How does a small protein grip the edge of a β-sheet? The site offers backbone groups that need hydrogen-bond partners, along with a mix of greasy and charged side chains, and a binder must make up for the water it displaces from them. The target here is LptC, the periplasmic protein of the LPS export ABC transporter, from an Eisenbacteria bacterium.

Target sequence: MKHNQLTVWIACILSVFAFACGSEETPVGGPIDGPDRARQIVENAVMRETSVKGLLYVLRADKVLSYEEDEPTELRELTLHFYDGDDSVRSILTSRRGHIDPKSDLLVAEDSVVVVTPEGDRLETEKLEWDPKTERVRTDLPFTLYREVDVVTGVGIEADPDLGSYSVFKELRAVVRDAPDLEEIDDDDGR

Starting minibinder: EEKELTLEEFAEYIEKLAEENEDLDFTFEEDVDGDEYTFDIDSENGKFIFYREDGYIIFSYTDENGEEYNFRITKSDEEEEQ

Modelled complex:
């Protein structure tokens, strides 16, 4: 069990936060950015998690906005790489926004969420939760999954991050392109 | 247990199951050119798995009583060497 390592990485976020920020900065007078109540803003943040077998994931965000202890940490323009135990990329999740729930440590990706795999599978939705403890991703919202030549849609999905195993909750629709042999006989024409 | 069916056999099986189960809605459409198939499957209390593996489709349906129906859906796209 590597609980101490998990705790160290979470603390590294806080340490980087404290060192990188120049904590006396007050975002005053800017009419542009919304969360002027943020206690700290870190730009170009990187967070890694490792195990005895290697890299588990790397989370990057253009901005991380921290508020009070019991408020979600917000992220802007996030990219999350999931790794297999041999340091190869398992899949990549991106979204325009996200937040980390302070109680559950769930990462909630929001706004144009996309997951892609090296096999070329692609999941699209507007919100996707990732639980680092179970390593499952989930949404209750509509999704589209492109898999080879197939298109699968539905309302709600739970999956492994590599999209290799998943369950659809409601309204499953699958568009399957046929292999050539079922309908290709008449292609040979009627000679 | 997993049943091996062609696309048409699968559609007939699920369509019959939906006739017997008010909680399961199923429709199946073949595109005009016959090279695309659309499955619409919904259940208020069930859940589904659908993915492609090695040229066949895996589909599972679990109904509201927890009963599982597992299918491997094949295409007769190649002759098995006989």
């Amino acid at each position: 069990m590597k609980h101490n390592q998990l705790t160290v990485w979470i603390a590294c976020i806080l340490s980087v936060f404290a060192f990188a920020c120049g904590s006396e900065e007050t975002p005053v007078g800017g009419p542009i950015d919304g969360p002027d109540r943020a206690r700290q803003i870190v730009e170009n943040a990187v967070m890694r998690e490792t195990s005895v077998k290697g890299l588990l994931y790397v989370l990057r965000a253009d901005k991380v906005l921290s508020y009070e202890e019991d408020e979600p940490t917000e992220l802007r323009e996030l990219t999350l790489h999931f790794y297999d135990g041999d340091d190869s990329v398992r899949s990549i999740l991106t979204s325009r926004r996200g937040h980390i729930d302070p109680k559950s440590d769930l990462l909630v990706a929001e706004d144009s969420v996309v997951v892609v795999t090296p096999e070329g599978d692609r999941l699209e939705t507007e919100k996707l939760e990732w639980d680092p403890k179970t390593e499952r991703v989930r949404t209750d919202l509509p999704f589209t999954l492109y898999r080879e030549v197939d298109v699968v849609t539905g309302v709600g999905i739970e999956a492994d991050p590599d999209l290799g195993s998943y369950s659809v909750f409601k309204e499953l629709r699958a568009v399957v392109r046929d292999a050539p042999d079922l309908e290709e006989i008449d292609d040979d024409d009627g000679r | 247990e997993e049943k091996e069916l062609t696309l048409e056999e699968f559609a007939e099986y699920i369509e019959k199951l939906a006739e017997e189960n008010e909680d399961l809605d199923f429709t199946f459409e073949e595109d005009v050119d016959g090279d695309e198939y659309t499955f619409d499957i919904d259940s208020e209390n069930g859940k589904f798995i659908f993915y492609r593996e090695d040229g066949y489709i895996i589909f599972s349906y679990t109904d509201e009583n927890g009963e599982e129906y597992n299918f491997r859906i094949t295409k007769s796209d190649e002759e098995e060497e006989q």

All structures and binding outcomes here are computed predictions, not measurements. Each step mutates the working design, the best binder so far. The binder has 82 residues, so any higher residue number belongs to the target.

What happens when binder Lys75, in a loop, is mutated to Tyr?

Prediction: Computed affinity is about the same, and Lys75 stays. The lysine rests against target Ala179, whereas tyrosine lies along Val176, Arg177 and Asp178 and hydrogen-bonds to the Arg177 backbone. The extra contacts bring no evident gain.

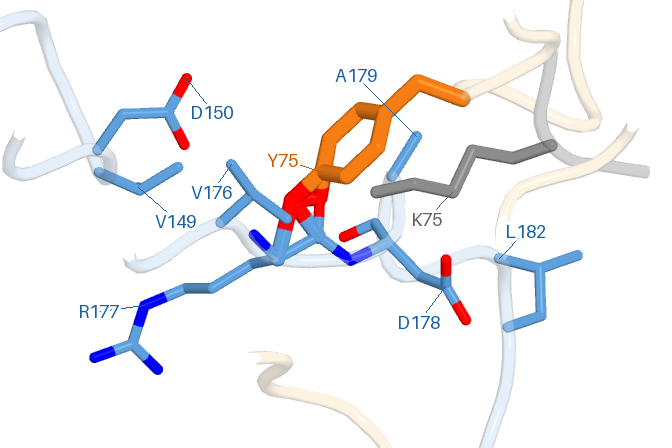
Lys75 to Tyr near target Val176 to Ala179, with the old side chain gray, the new one orange and target residues blue. Each close-up shows one of several predicted models, with close polar atoms joined by dashes; some don't hold up in repeat predictions, and the text doesn't count them.

How does the design respond to Phe50 to Tyr, in strand 4?

Prediction: The mutation is predicted to weaken binding and is dropped. Phenylalanine sits against target Val152, Ala174 and Val176. Tyrosine adds a hydrogen bond to Asp150 but loses Val176, suggesting that a polar tip does not repay the lost nonpolar packing.

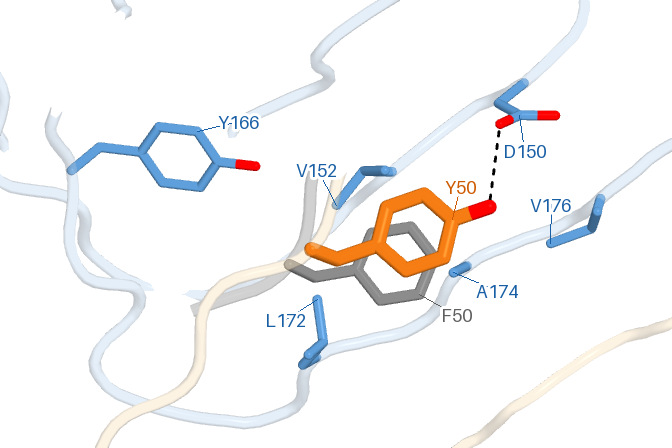
Phe50 to Tyr, with target Asp150, Val152, Ala174 and Val176.

What about Phe39 to Asp together with Ile41 to Tyr, both in strand 3?

Prediction: Modelled affinity is far lower, and neither is kept. The original residues pair their backbones with target Ala174 and Leu172, respectively, and pack against those side chains. The variant cannot be placed reliably on the target. A charge and a bulkier ring may both suit this greasy surface poorly, but their effects cannot be separated.

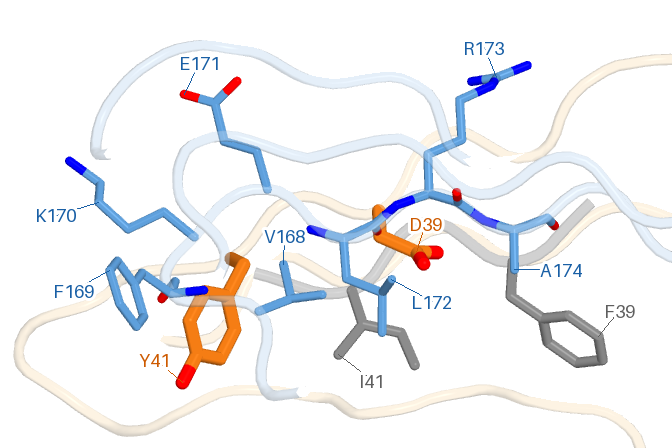
Phe39 to Asp and Ile41 to Tyr, overlaid on the earlier pose beside target Val168 to Ala174.

What follows from Ile41 to Ser in strand 3 plus Phe48 to Met in strand 4?

Prediction: The pair greatly underperforms in silico and is discarded. Ile41 and Phe48 both touch target Leu172, and with them replaced no dependable bound arrangement emerges. Thinning the hydrophobic cover over that leucine from two sides is a plausible cause.

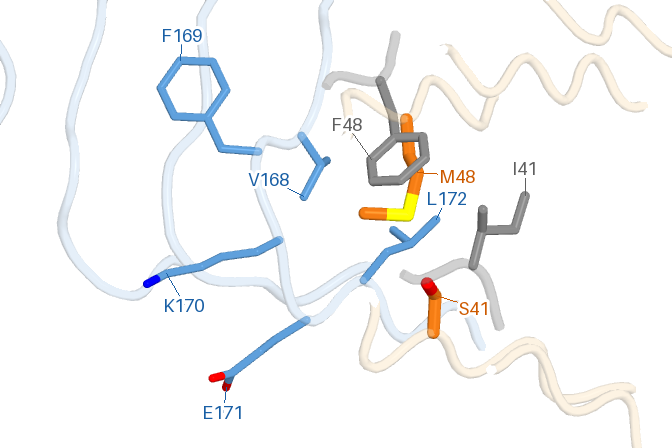
Ile41 to Ser and Phe48 to Met, with target Val168 to Leu172.

How do Ile49 to Arg in strand 4 and Ile57 to Pro in strand 5 fare together?

Prediction: Computed affinity is higher, and both enter the working design. Position 49 moves its contact from target Ser167 to Tyr166, while proline only grazes the Val176 that isoleucine leaned on. Binder Phe48 gains target Phe169, and Lys75 leaves Ala179. Arginine's long side chain can lie well against an aromatic ring, but this step isolates neither mutation.

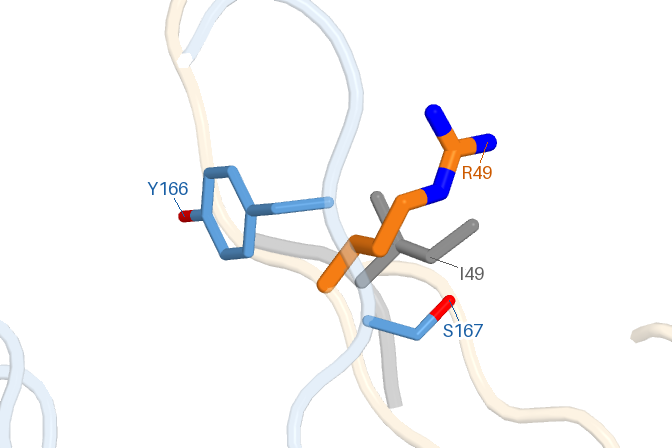
Ile49 to Arg, with target Tyr166 and Ser167.

What does Phe48 to Met do by itself?

Prediction: It is computed to be unfavorable, so Phe48 remains. The ring contacts target Val168, Phe169 and Leu172. Methionine keeps the backbone bond to Val168 but packs against Lys170 and Leu172, while binder Ile41 and Phe59 lose their packing against Leu172. The ring may help organize the surrounding hydrophobic cluster.

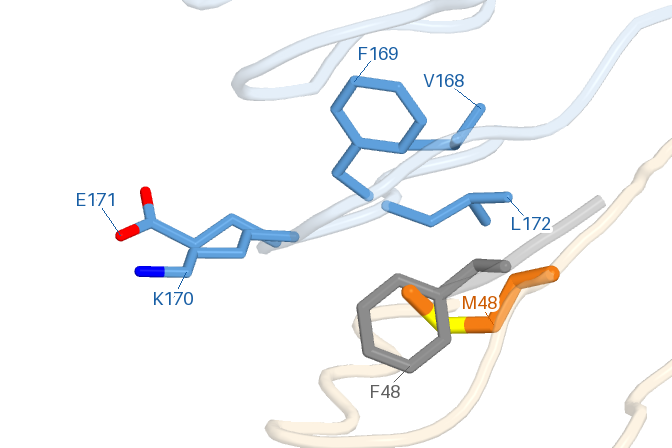
Phe48 to Met, with target Val168, Phe169, Lys170 and Leu172.

What if strand 3 carries Glu36 to Leu and Ser43 to Asn?

Prediction: The pair is predicted to weaken binding sharply and is set aside. Glu36 lies against target Val175 and Arg177, while leucine keeps only Arg177. Position 43 hardly reaches the target either way. Packing also rearranges along the edge, with binder Tyr37, Phe39 and Phe48 losing Val176, Ala174 and Val168, respectively, though the first two find new partners. That wider disturbance may explain the loss, and either mutation could cause it.

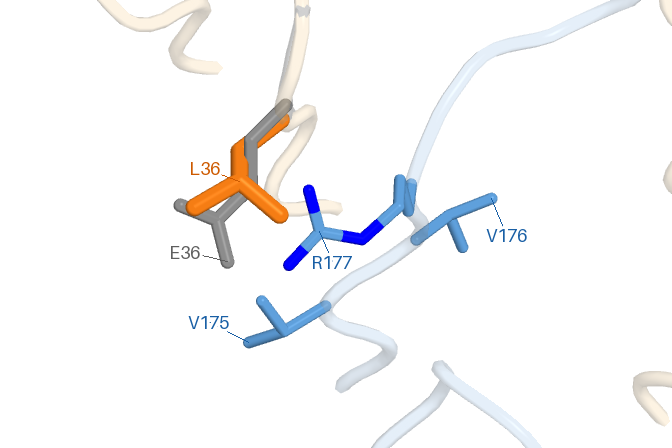
Glu36 to Leu, with the old binder overlaid on the new pose beside target Val175 to Arg177.

What is the effect of Phe48 to Tyr?

Prediction: Modelled affinity is much lower, and the working design is unchanged. Tyrosine retains the backbone bond to target Val168 and the contact with Leu172, but no longer nestles against Val168 or Phe169. The added hydroxyl is probably hard to accommodate among these nonpolar groups.

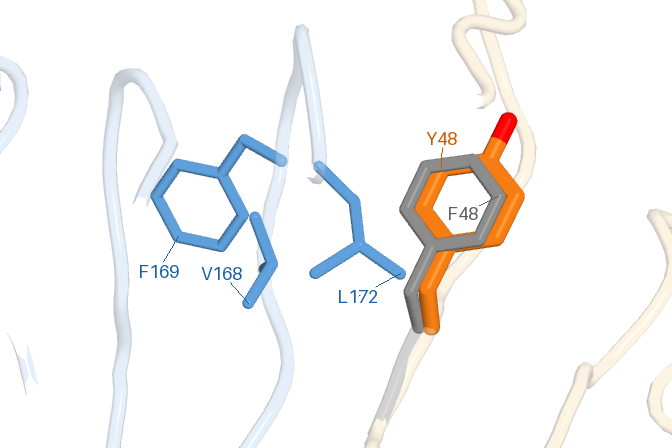
Phe48 to Tyr, with the old binder overlaid on the new pose beside target Val168, Phe169 and Leu172.

And Phe48 to Ser?

Prediction: Serine underperforms in silico and is not adopted. The backbone bond survives, but all the ring's packing disappears, and binder Phe39 replaces Ile41 against target Leu172. Serine is presumably too small to fill the space. The contacts do not explain why it costs less than tyrosine.

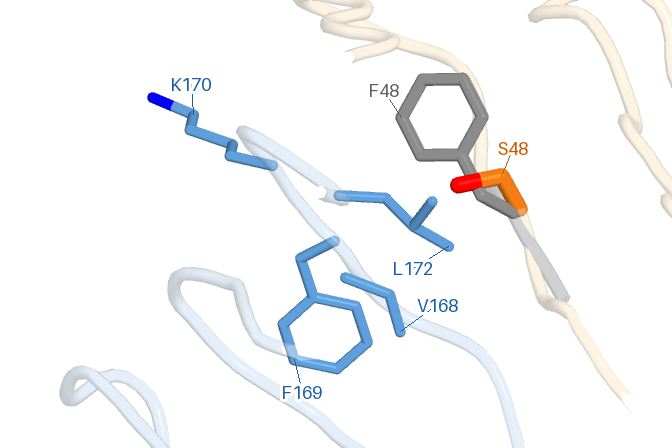
Phe48 to Ser, with target Val168, Phe169 and Leu172.

What comes of Gln82 to Lys, at the binder's C-terminus?

Prediction: The mutation is computed to be roughly neutral, and Gln82 stays. Glutamine only brushes target Pro180, and lysine finds no lasting partner, so this tail seems to contribute little.

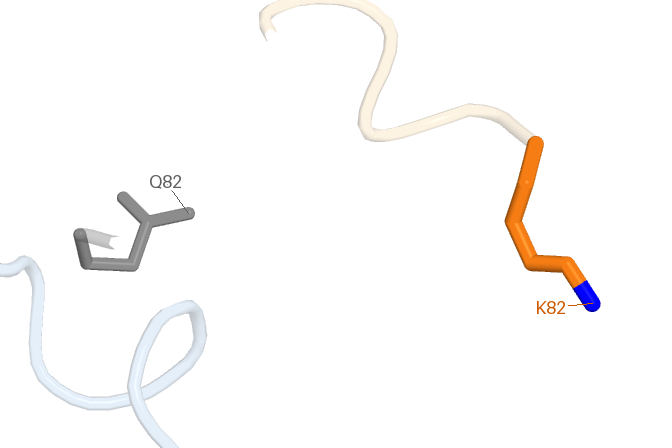
Gln82 to Lys, with the old binder overlaid on the new pose and no target residue near enough to draw.

How does Arg52 to Ile, in strand 4, turn out?

Prediction: It is computed to be strongly unfavorable, and Arg52 is retained. Arginine touches target Glu148, forms a salt bridge with Asp150 and hydrogen-bonds to the Arg177 backbone. Isoleucine's side chain can make neither polar link, and the variant has no trustworthy placement. Arginine appears to anchor the binder at this acidic patch.

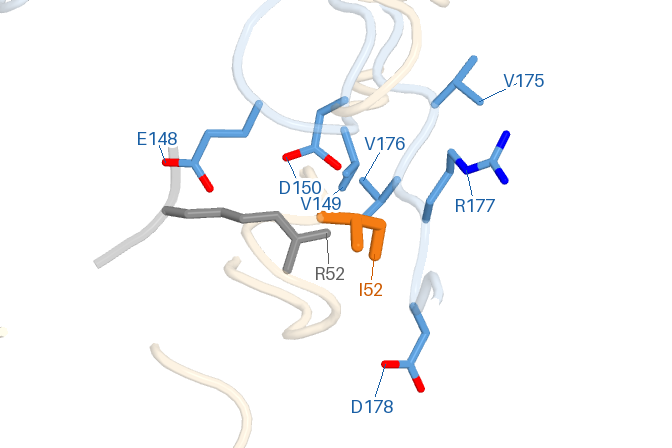
Arg52 to Ile, overlaid on the earlier pose beside target Glu148, Asp150 and Arg177.

What results from Asp42 to Asn in strand 3 combined with Arg49 to Asn?

Prediction: Computed affinity is essentially unchanged, and neither is carried forward. Asn42 keeps aspartate's contact with target Glu171 and its hydrogen bond to that backbone, while removing a close pairing of negative charges. Asn49 still touches Tyr166 and adds hydrogen bonds to it. These apparent gains do not explain the flat result, and the two mutations might offset each other.

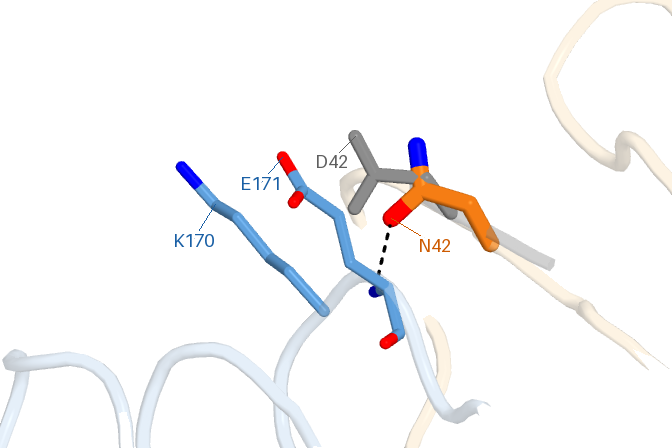
Asp42 to Asn, with target Lys170 and Glu171.

What does Phe59 to Tyr do in strand 5?

Prediction: It underperforms by a wide margin in silico and is left out. The ring moves from target Leu172 to Ala174, and the binder shifts. Its Phe39 loses packing against Ala174, and its Phe48 against Val168 and Phe169. Making room for the hydroxyl may unsettle the whole cluster.

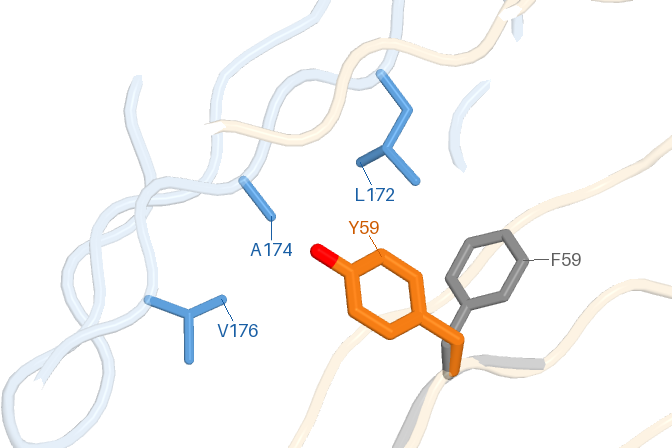
Phe59 to Tyr, with the old binder overlaid on the new pose beside target Leu172, Ala174 and Val176.

What about Asp42 to Thr?

Prediction: The mutation is predicted to strengthen binding and joins the working design. Threonine still touches target Glu171, shedding both the charge repulsion and the hydrogen bond to its backbone. Binder Ser43 now pairs its backbone with Lys170, Arg49 bonds to the Tyr166 backbone, and Phe39 gains Leu172 as Phe59 loses it. Asparagine also removed the charge without a gain, albeit alongside another mutation, so threonine's preference for β-strands may matter too.

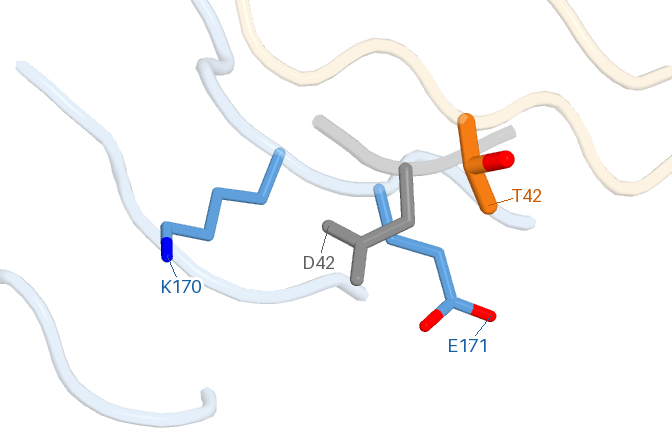
Asp42 to Thr, with target Lys170 and Glu171.

How do Glu36 to Trp in strand 3 and Lys47 to Ala in strand 4 perform together?

Prediction: They roughly match the working design in silico and are not kept. Tryptophan holds on to target Arg177 but loses Val175, while alanine settles against Phe169, which lysine scarcely reached. The changes may cancel, or each may matter little.

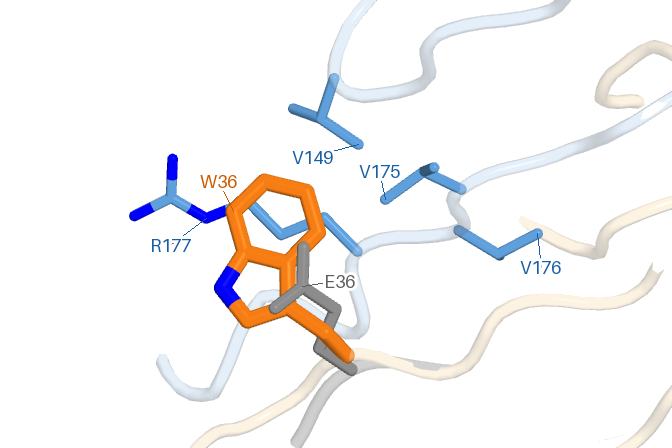
Glu36 to Trp, with target Val149, Val175, Val176 and Arg177.

With Thr42 in place, what does Arg52 to Ile do?

Prediction: Modelled affinity is again far lower, and arginine stays. Here Arg52 forms salt bridges with both target Asp150 and Asp178 and bonds to the Arg177 backbone. Isoleucine makes only glancing contact with Arg147, which supports the idea of a charged anchor.

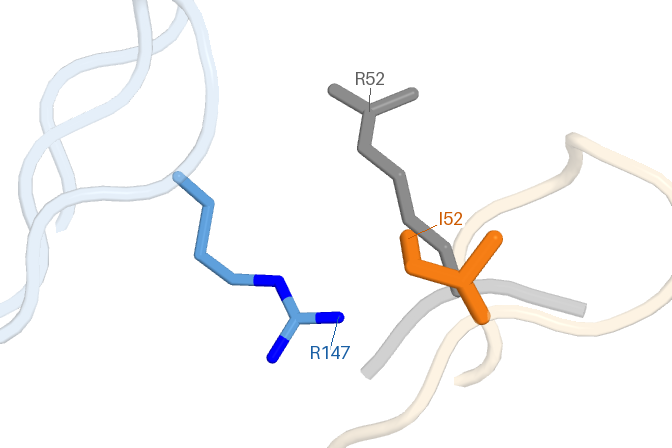
Arg52 to Ile, with the old binder overlaid on the new pose beside target Arg147.

The best design overall carries Asp42 to Thr, Ile49 to Arg and Ile57 to Pro. Its predicted affinity is far higher than that of the starting design, and its interface is modelled with confidence.

Final sequence: EEKELTLEEFAEYIEKLAEENEDLDFTFEEDVDGDEYTFDITSENGKFRFYREDGYPIFSYTDENGEEYNFRITKSDEEEEQ

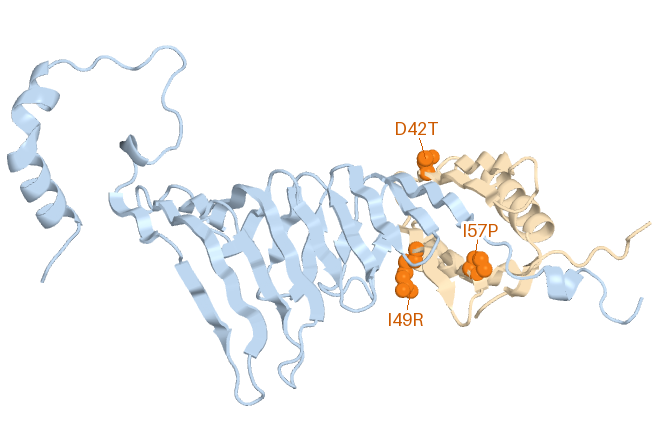
The final complex, with the target pale blue, the binder pale orange and the side chains that differ from the start as orange spheres.

What does this target want from a binder?

The predictions favor extensive backbone pairing. Binder residues 35, 37, 39, 41 and 43 run along target Asp178 to Lys170, while residues 48 to 50 meet Val168 and Tyr166. They also favor hydrophobic side chains at Phe39, Ile41, Phe48 and Phe50, covering target Val152, Val168, Leu172, Ala174 and Val176. Around that core, they favor a long, positive Arg52 reaching Asp150 and Asp178, and a neutral, strand-forming Thr42 beside Glu171. Arg49 and Pro57 are supported only as a pair.

The predictions disfavor tyrosine at binder positions 48, 50 and 59, smaller or more flexible replacements for Phe48, and isoleucine at 52. The paired mutations that put polar groups at 39 or 41 also fare poorly, as does Leu36 with Asn43. Added contacts alone, as at position 75, do not ensure higher predicted affinity.